Mutating a nanobody against a plant SUMO

The target was the small ubiquitin-related modifier (SUMO) of a flowering plant, with the sequence: MSAAGGEEDKKPAGGEGGGAHINLKVKGQDGNEVFFRIKRSTQLKKLMNAYCDRQSVDMTAIAFLFDGRRLRAEQTPDELEMEDGDEIDAMLHQTGGFLLPPNA

The binder was a nanobody, numbered sequentially along its chain, which started as: EVQLLESGGGLVQPGGSLRLSCAASGRTFGIQAMAWFRQAPGKERELVSEIYGSGTIRYADSVKGRFTISRDNSKNTLYLQMNSLKPEDTAVYYCNALTNPDDDLINYWGQGTLVTVSS

The site spanned the target's strand from E33 to K39 and its helix from K46 to R54. Along the strand, binder residues Q32, Y52, R58 and N100 hydrogen-bonded to the backbone. The binder's CDR3 loop reached across to the helix, where framework residues also made contact. All structures and binding outcomes here were predicted from models of the complex, and none was measured. Each trial added mutations to the best design so far, the incumbent.

As for L98W+L105S, the first trial, the binder was predicted to end up binding far worse. Both CDR3 leucines had rested against target F36, and L105 also against target I38, K46 and L47. The variant could not be placed reliably. Tryptophan may have crowded this greasy patch, or serine left it uncovered. The starting design remained the incumbent.

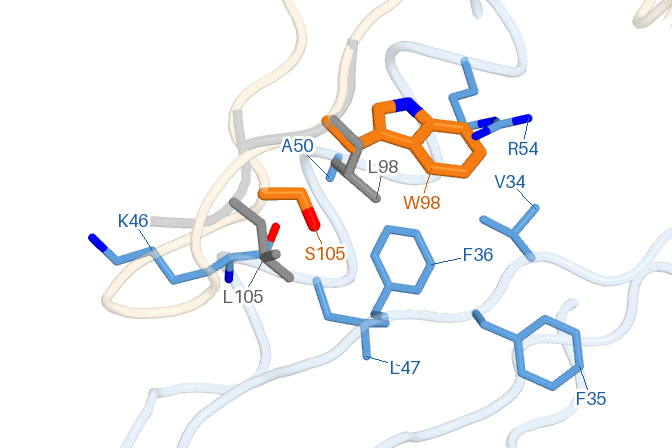
L98W+L105S laid onto the earlier pose near target F36, K46 and L47, with old side chains gray, new ones orange and target residues blue. Dashes in these pictures mark polar contacts in a single prediction; a bond that most other predictions lack is treated as absent in the text.

Under A33L+R58K+T99S+N107L, predicted affinity went up. Binder N107 had hydrogen-bonded to target D53 and the backbone of A50, whereas leucine lay against D53 and R54, whose side chains offer some hydrocarbon surface. In CDR1, the new L33 grazed target V34 and R54. Binder K58 kept the bond to the target's E33 backbone, and position 99 still made no lasting contact. Added nonpolar contact may have helped, though no mutation was isolated. This variant became the incumbent.

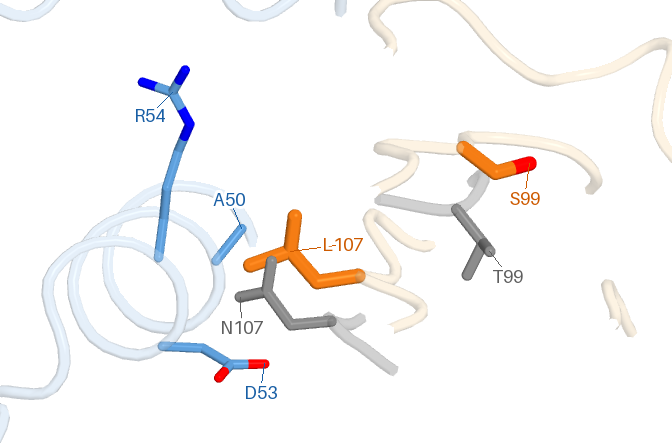
N107L and T99S with target A50, D53 and R54.

Put simply, Q32K+N96L+D103E+L105R made the binder stick far less tightly in the model. Binder Q32 had bonded to the backbone of target R37, N96 had brushed target R54, and D103 had lain against target K39. No dependable complex emerged. Lysine near target R37 and arginine in the nonpolar seat beside target K46 could both have met repulsion. The incumbent stayed.

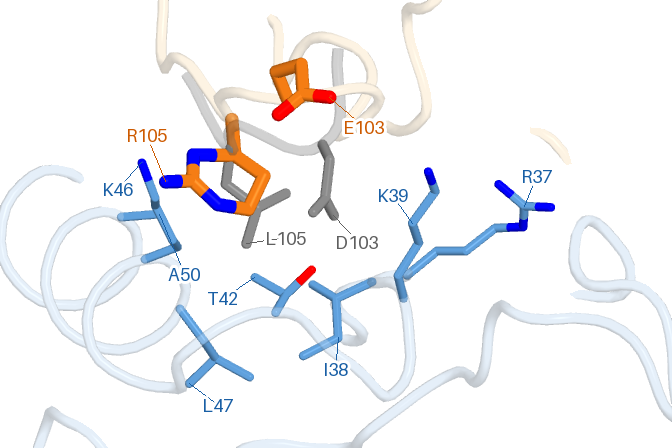
L105R and D103E laid onto the earlier pose near target I38, K39 and K46.

When E50V+S54Y was applied, computed binding fell sharply. Both positions lay in CDR2, where E50 had formed a salt bridge with target R54 and S54 had no regular partner. The variant's placement was uncertain. Valine cannot pair with arginine, which suggested a cause, although the bulky tyrosine may have contributed. Neither was kept.

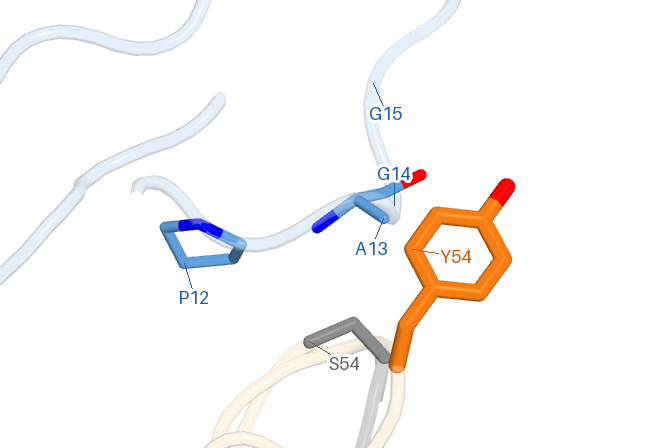
S54Y laid onto the earlier pose near target P12 to G15.

The prediction for S54D+K58R+P101A+L107T was that binding stayed about flat. Binder T107 lay against target A50 and hydrogen-bonded to D53, in place of leucine's contacts with D53 and R54. Binder N96 gained a hydrogen bond to target R54, while the restored R58 only skimmed target E33 and F35. Binder positions 54 and 101 remained out of steady contact. Gains and losses may have cancelled, and the incumbent stood.

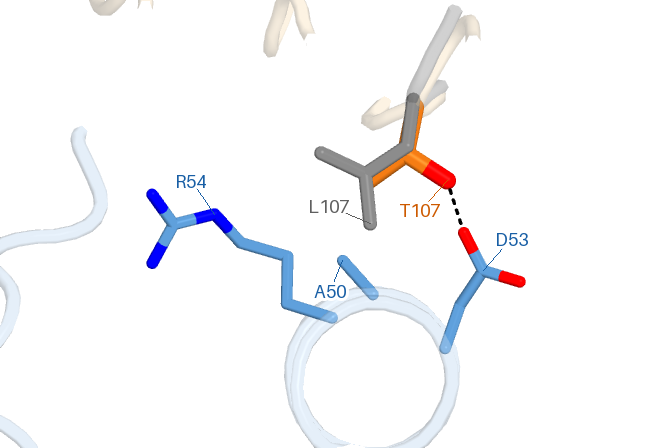
L107T with target A50, D53 and R54.

Modelled engagement of the target by the Y52S+L105D variant waned greatly. Binder Y52 had both leaned on target F35 and hydrogen-bonded to its backbone, and serine is too short to copy that arrangement. Aspartate at binder position 105 would bring a charge against target F36, I38 and L47. Either could explain the lack of a credible complex, and both were discarded.

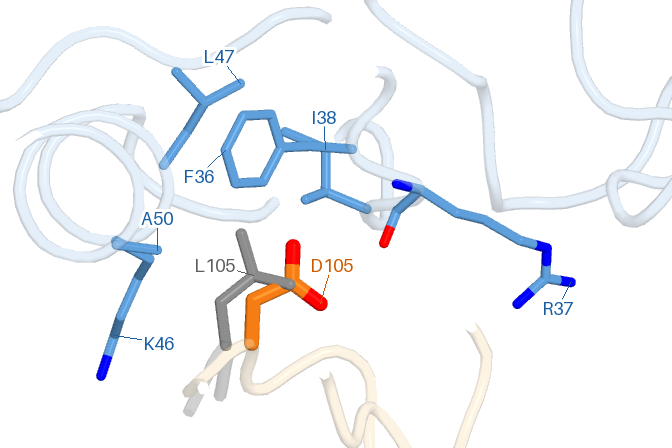
L105D laid onto the earlier pose near target F36, I38 and L47.

As for Y52N+L105Q, the binder was expected to bind much more weakly, and it was not kept. No trustworthy arrangement replaced the old contacts with target F35 and the patch around F36. Both amides are neutral and can hydrogen-bond, but neither supplies an aromatic face or a fully nonpolar tip. Avoiding charge was apparently not enough.

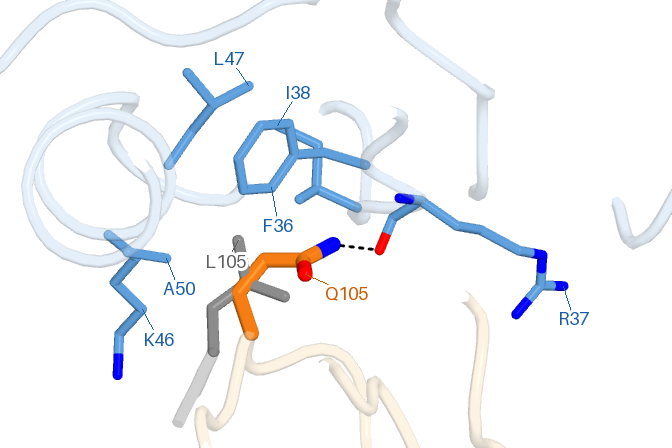
L105Q with target F36, I38, K46 and L47.

Under Y52T+D103E, predicted affinity dropped steeply. Threonine removed the binder's ring from target F35, while glutamate lengthened the acid beside target K39. The model was unsure where this variant sat. Binder L105 was intact here, so a large loss did not require changing it. The incumbent remained.

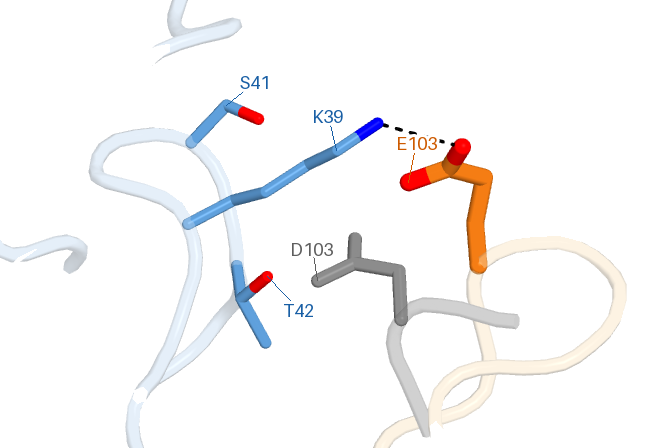
D103E with target K39, S41 and T42.

In short, T56Q+L98F made the binder's predicted hold far looser. Binder position 56 had no steady contact before or after. Binder F98 kept target F36 and reached A50, and binder D103 gained contacts with target T42 and K46, but framework W109 lost its hydrogen bond to target D53. The larger ring may have shifted the binder, though these contacts hardly explained so large a loss. The pair was dropped.

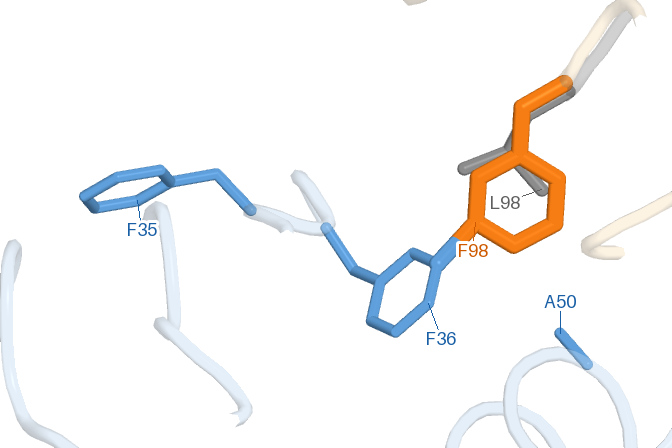
L98F with target F35, F36 and A50.

With D103F+L105W applied, computed binding went far down. Large aromatics replaced the binder's acid beside target K39 and its leucine between strand and helix, and no reliable fit was found. Tryptophan is hydrophobic but may have been too large, and phenylalanine gave up the attraction to lysine. The incumbent was unchanged.

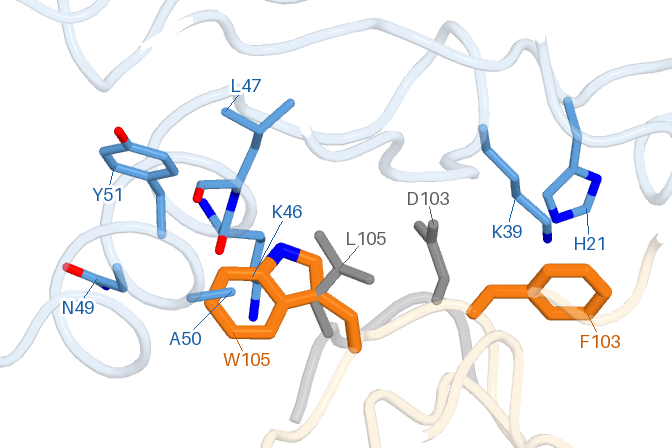
D103F+L105W laid onto the earlier pose near target K39, K46 and L47.

The call for Q32E+L98D was that predicted binding was sharply down. Glutamate might seem to suit target R37, but binder Q32 had bonded to that residue's backbone, and glutamate lacks glutamine's hydrogen-bond donor. Aspartate would also set a charge against target F36. The modelled complex was too doubtful to separate these explanations, and neither mutation was retained.

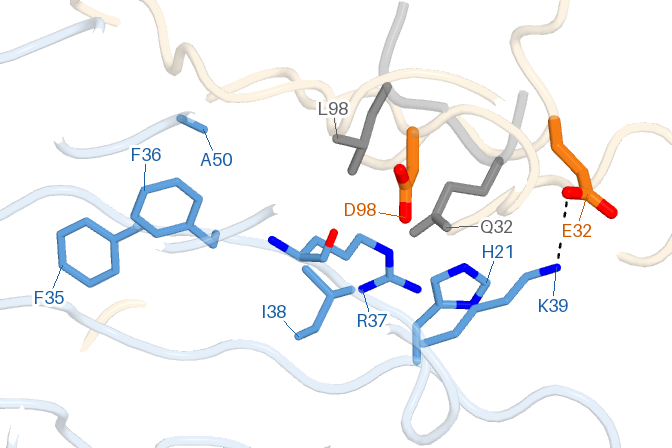
Q32E+L98D with target F36 and R37.

Predicted engagement by the Y52K+L98K variant weakened greatly. Flexible, charged lysines replaced the binder residues that had covered target F35 and F36, and the variant found no convincing position. With the previous trial, this suggested that neither charge suited binder position 98, although both came with other mutations. The incumbent stayed.

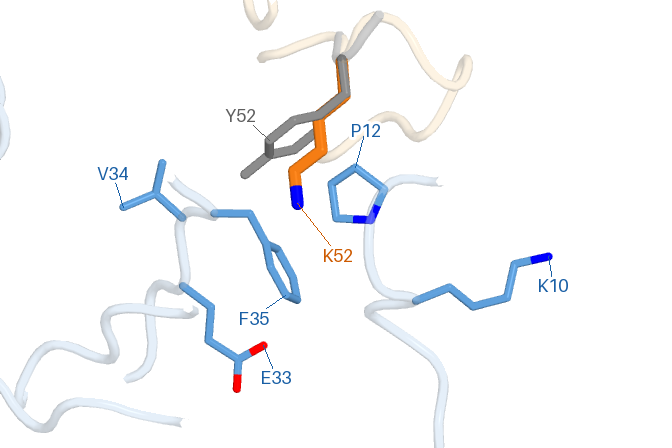
Y52K laid onto the earlier pose near target E33, V34 and F35.

As for G53S+S54G, the binder was predicted to bind better. Neither CDR2 position touched the target steadily before or after, so contacts did not explain the gain. Glycine permits backbone angles that other residues disfavor, and moving it may have eased the turn following binder Y52. This variant became the incumbent.

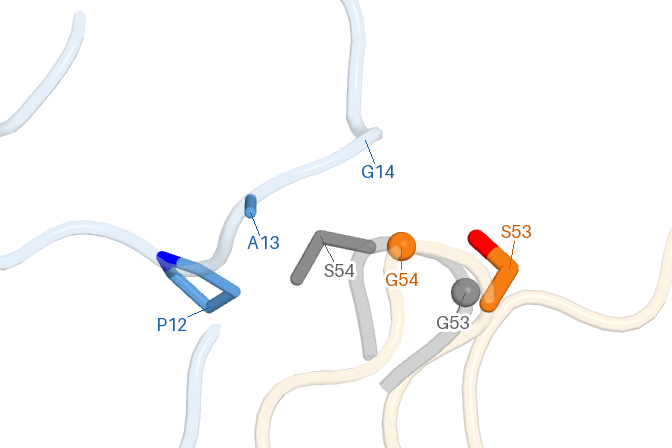
G53S+S54G with target P12, A13 and G14.

Under D104S+I106R, computed affinity rose. Binder D104 had formed a salt bridge with target K46, which serine only brushed, and position 106 had no lasting contact in either form. Binder D103 lost its own salt bridge with target K39, but settled against T42, hydrogen-bonded to it, and gained a backbone hydrogen bond with K46. The loop may have seated better, although similar contacts in the T56Q+L98F variant had accompanied a loss. Both mutations were carried forward in the new incumbent.

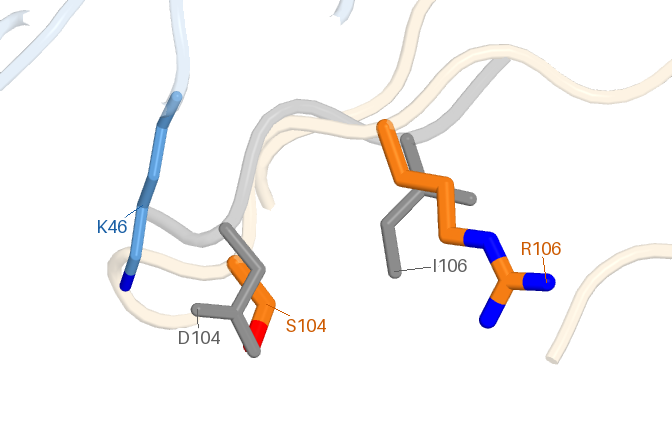
D104S+I106R with target K46.

Put plainly, Y52F+L105I left the binder sticking far less tightly in the prediction. Phenylalanine kept the ring that had lain on target F35 but lacked the hydroxyl for a hydrogen bond. Isoleucine branches closer to the backbone than binder L105, which by now also touched target A50. Even these conservative mutations gave no dependable complex, suggesting a strict requirement at one or both positions. They were set aside.

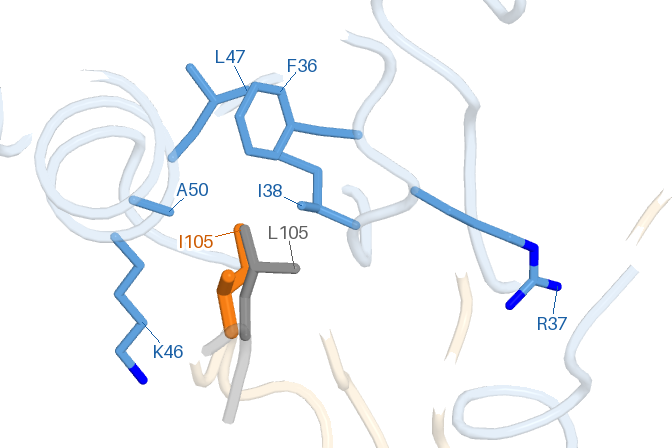
L105I with target F36, I38, L47 and A50.

When L33A+L98F was applied, expected binding fell a long way. Alanine withdrew the binder's light touch on target V34 and R54, phenylalanine enlarged the side chain facing target F36, and placement became uncertain. L98F had now appeared in two large losses with different partners, making it the likelier cause. The incumbent remained.

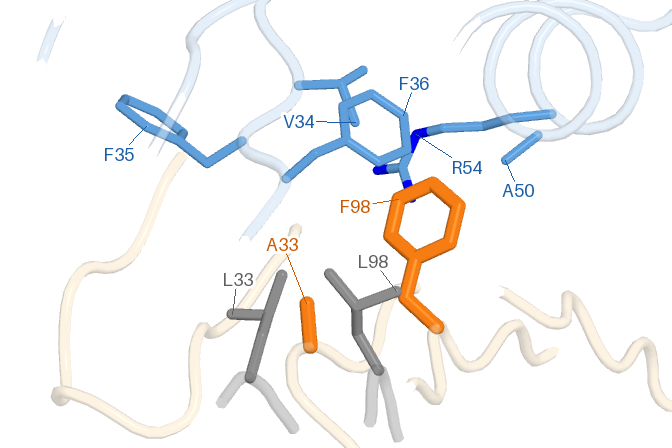
L33A+L98F with target V34, F36 and R54.

For S104P+L105R, the prediction was that binding was far down, and neither mutation was kept. Binder S104 had only grazed target K46, but proline would restrict the neighboring backbone. Arginine again brought a charge to the patch around target F36, I38 and L47. Either could account for the absence of a reliable fit.

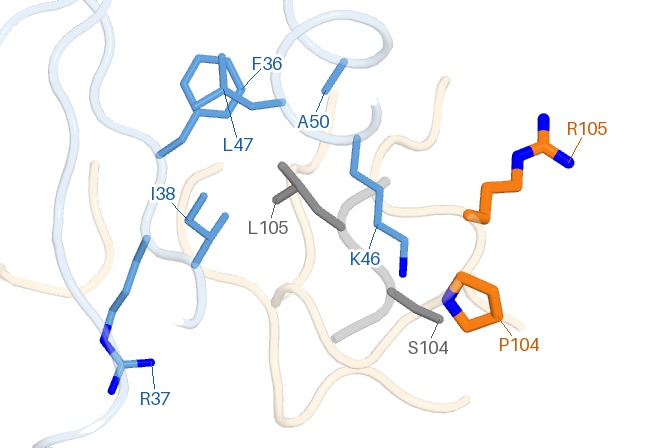
S104P+L105R laid onto the earlier pose near target F36, I38 and K46.

Modelled engagement by the Q32F+E50Y variant fell off steeply. Aromatics replaced the binder's amide at target R37 and its acid at target R54. Rings can stack against arginine, but no credible complex formed, perhaps because the original polar pairings mattered more. The incumbent stood.

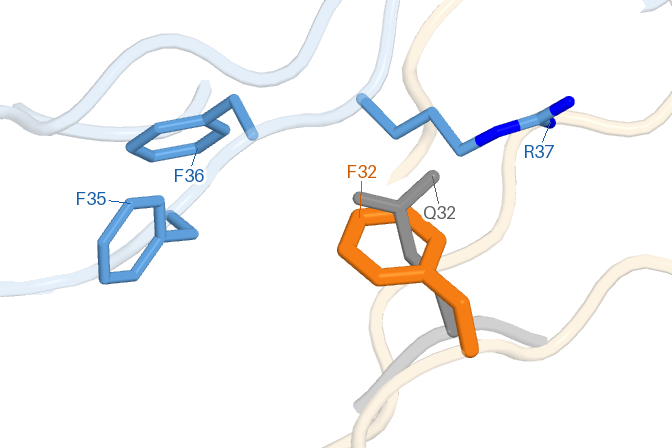
Q32F laid onto the earlier pose near target F35, F36 and R37.

As for E50Y+L98G+D103S+S104Y, the binder was predicted to bind far worse. The mutations removed its acid at target R54 and its side chain against F36, shortened the residue bridging K39 and T42, and added bulk near K46. The variant could not be positioned with confidence, and no single cause could be assigned. It was discarded.

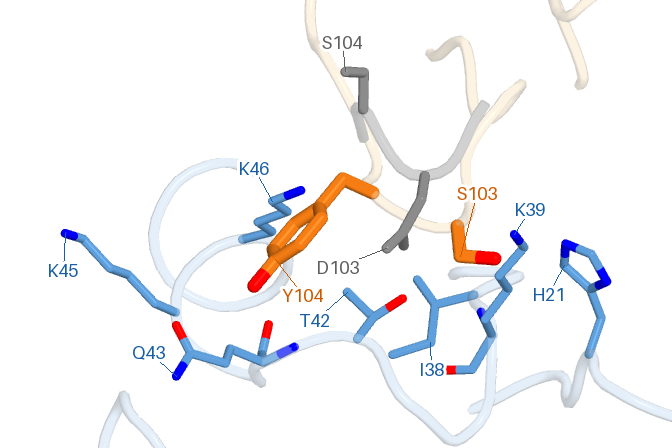
D103S and S104Y laid onto the earlier pose near target K39, T42 and K46.

The best design overall carried A33L+G53S+S54G+R58K+T99S+D104S+I106R+N107L. It was predicted to bind far better than the start, with a confidently modelled interface, and its sequence was: EVQLLESGGGLVQPGGSLRLSCAASGRTFGIQLMAWFRQAPGKERELVSEIYSGGTIKYADSVKGRFTISRDNSKNTLYLQMNSLKPEDTAVYYCNALSNPDDSLRLYWGQGTLVTVSS

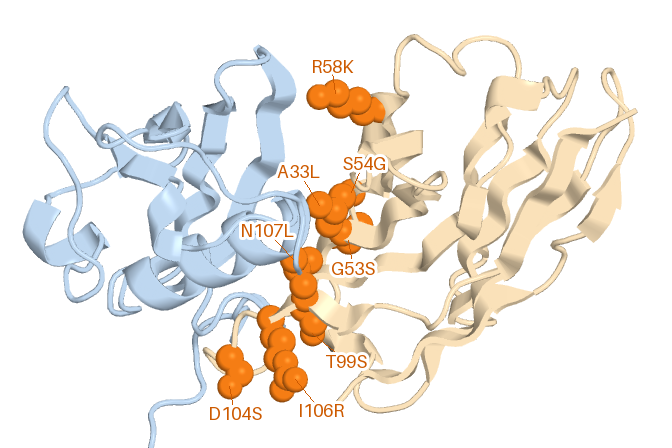
The final complex, with the target pale blue, the binder pale orange and side chains that differ from the start as orange spheres.

The predictions favored a binder that covered the target's nonpolar patch around F36, I38 and L47 with leucines at positions 98 and 105. Along the target strand, they favored binder Y52, with both ring and hydroxyl, at F35, and the amides Q32 and N100 at the R37 backbone. On the helix, binder E50 supplied an acid and framework F37 a ring for target R54, while W109 hydrogen-bonded to target D53. Binder D103 provided a short acid beside target K39 and T42.

The predicted gains came around this core, in variants with leucine at binder positions 33 and 107, a relocated CDR2 glycine, and serine at 104 with arginine at 106. Threonine at 107 also appeared tolerable, and salt bridges to target K39 and K46 proved dispensable in the model. The predictions disfavored charged, polar or bulkier residues in place of the two central leucines, and every variant that replaced binder Q32, E50, Y52 or D103. Because mutations always came in groups, these preferences were inferences from recurring patterns.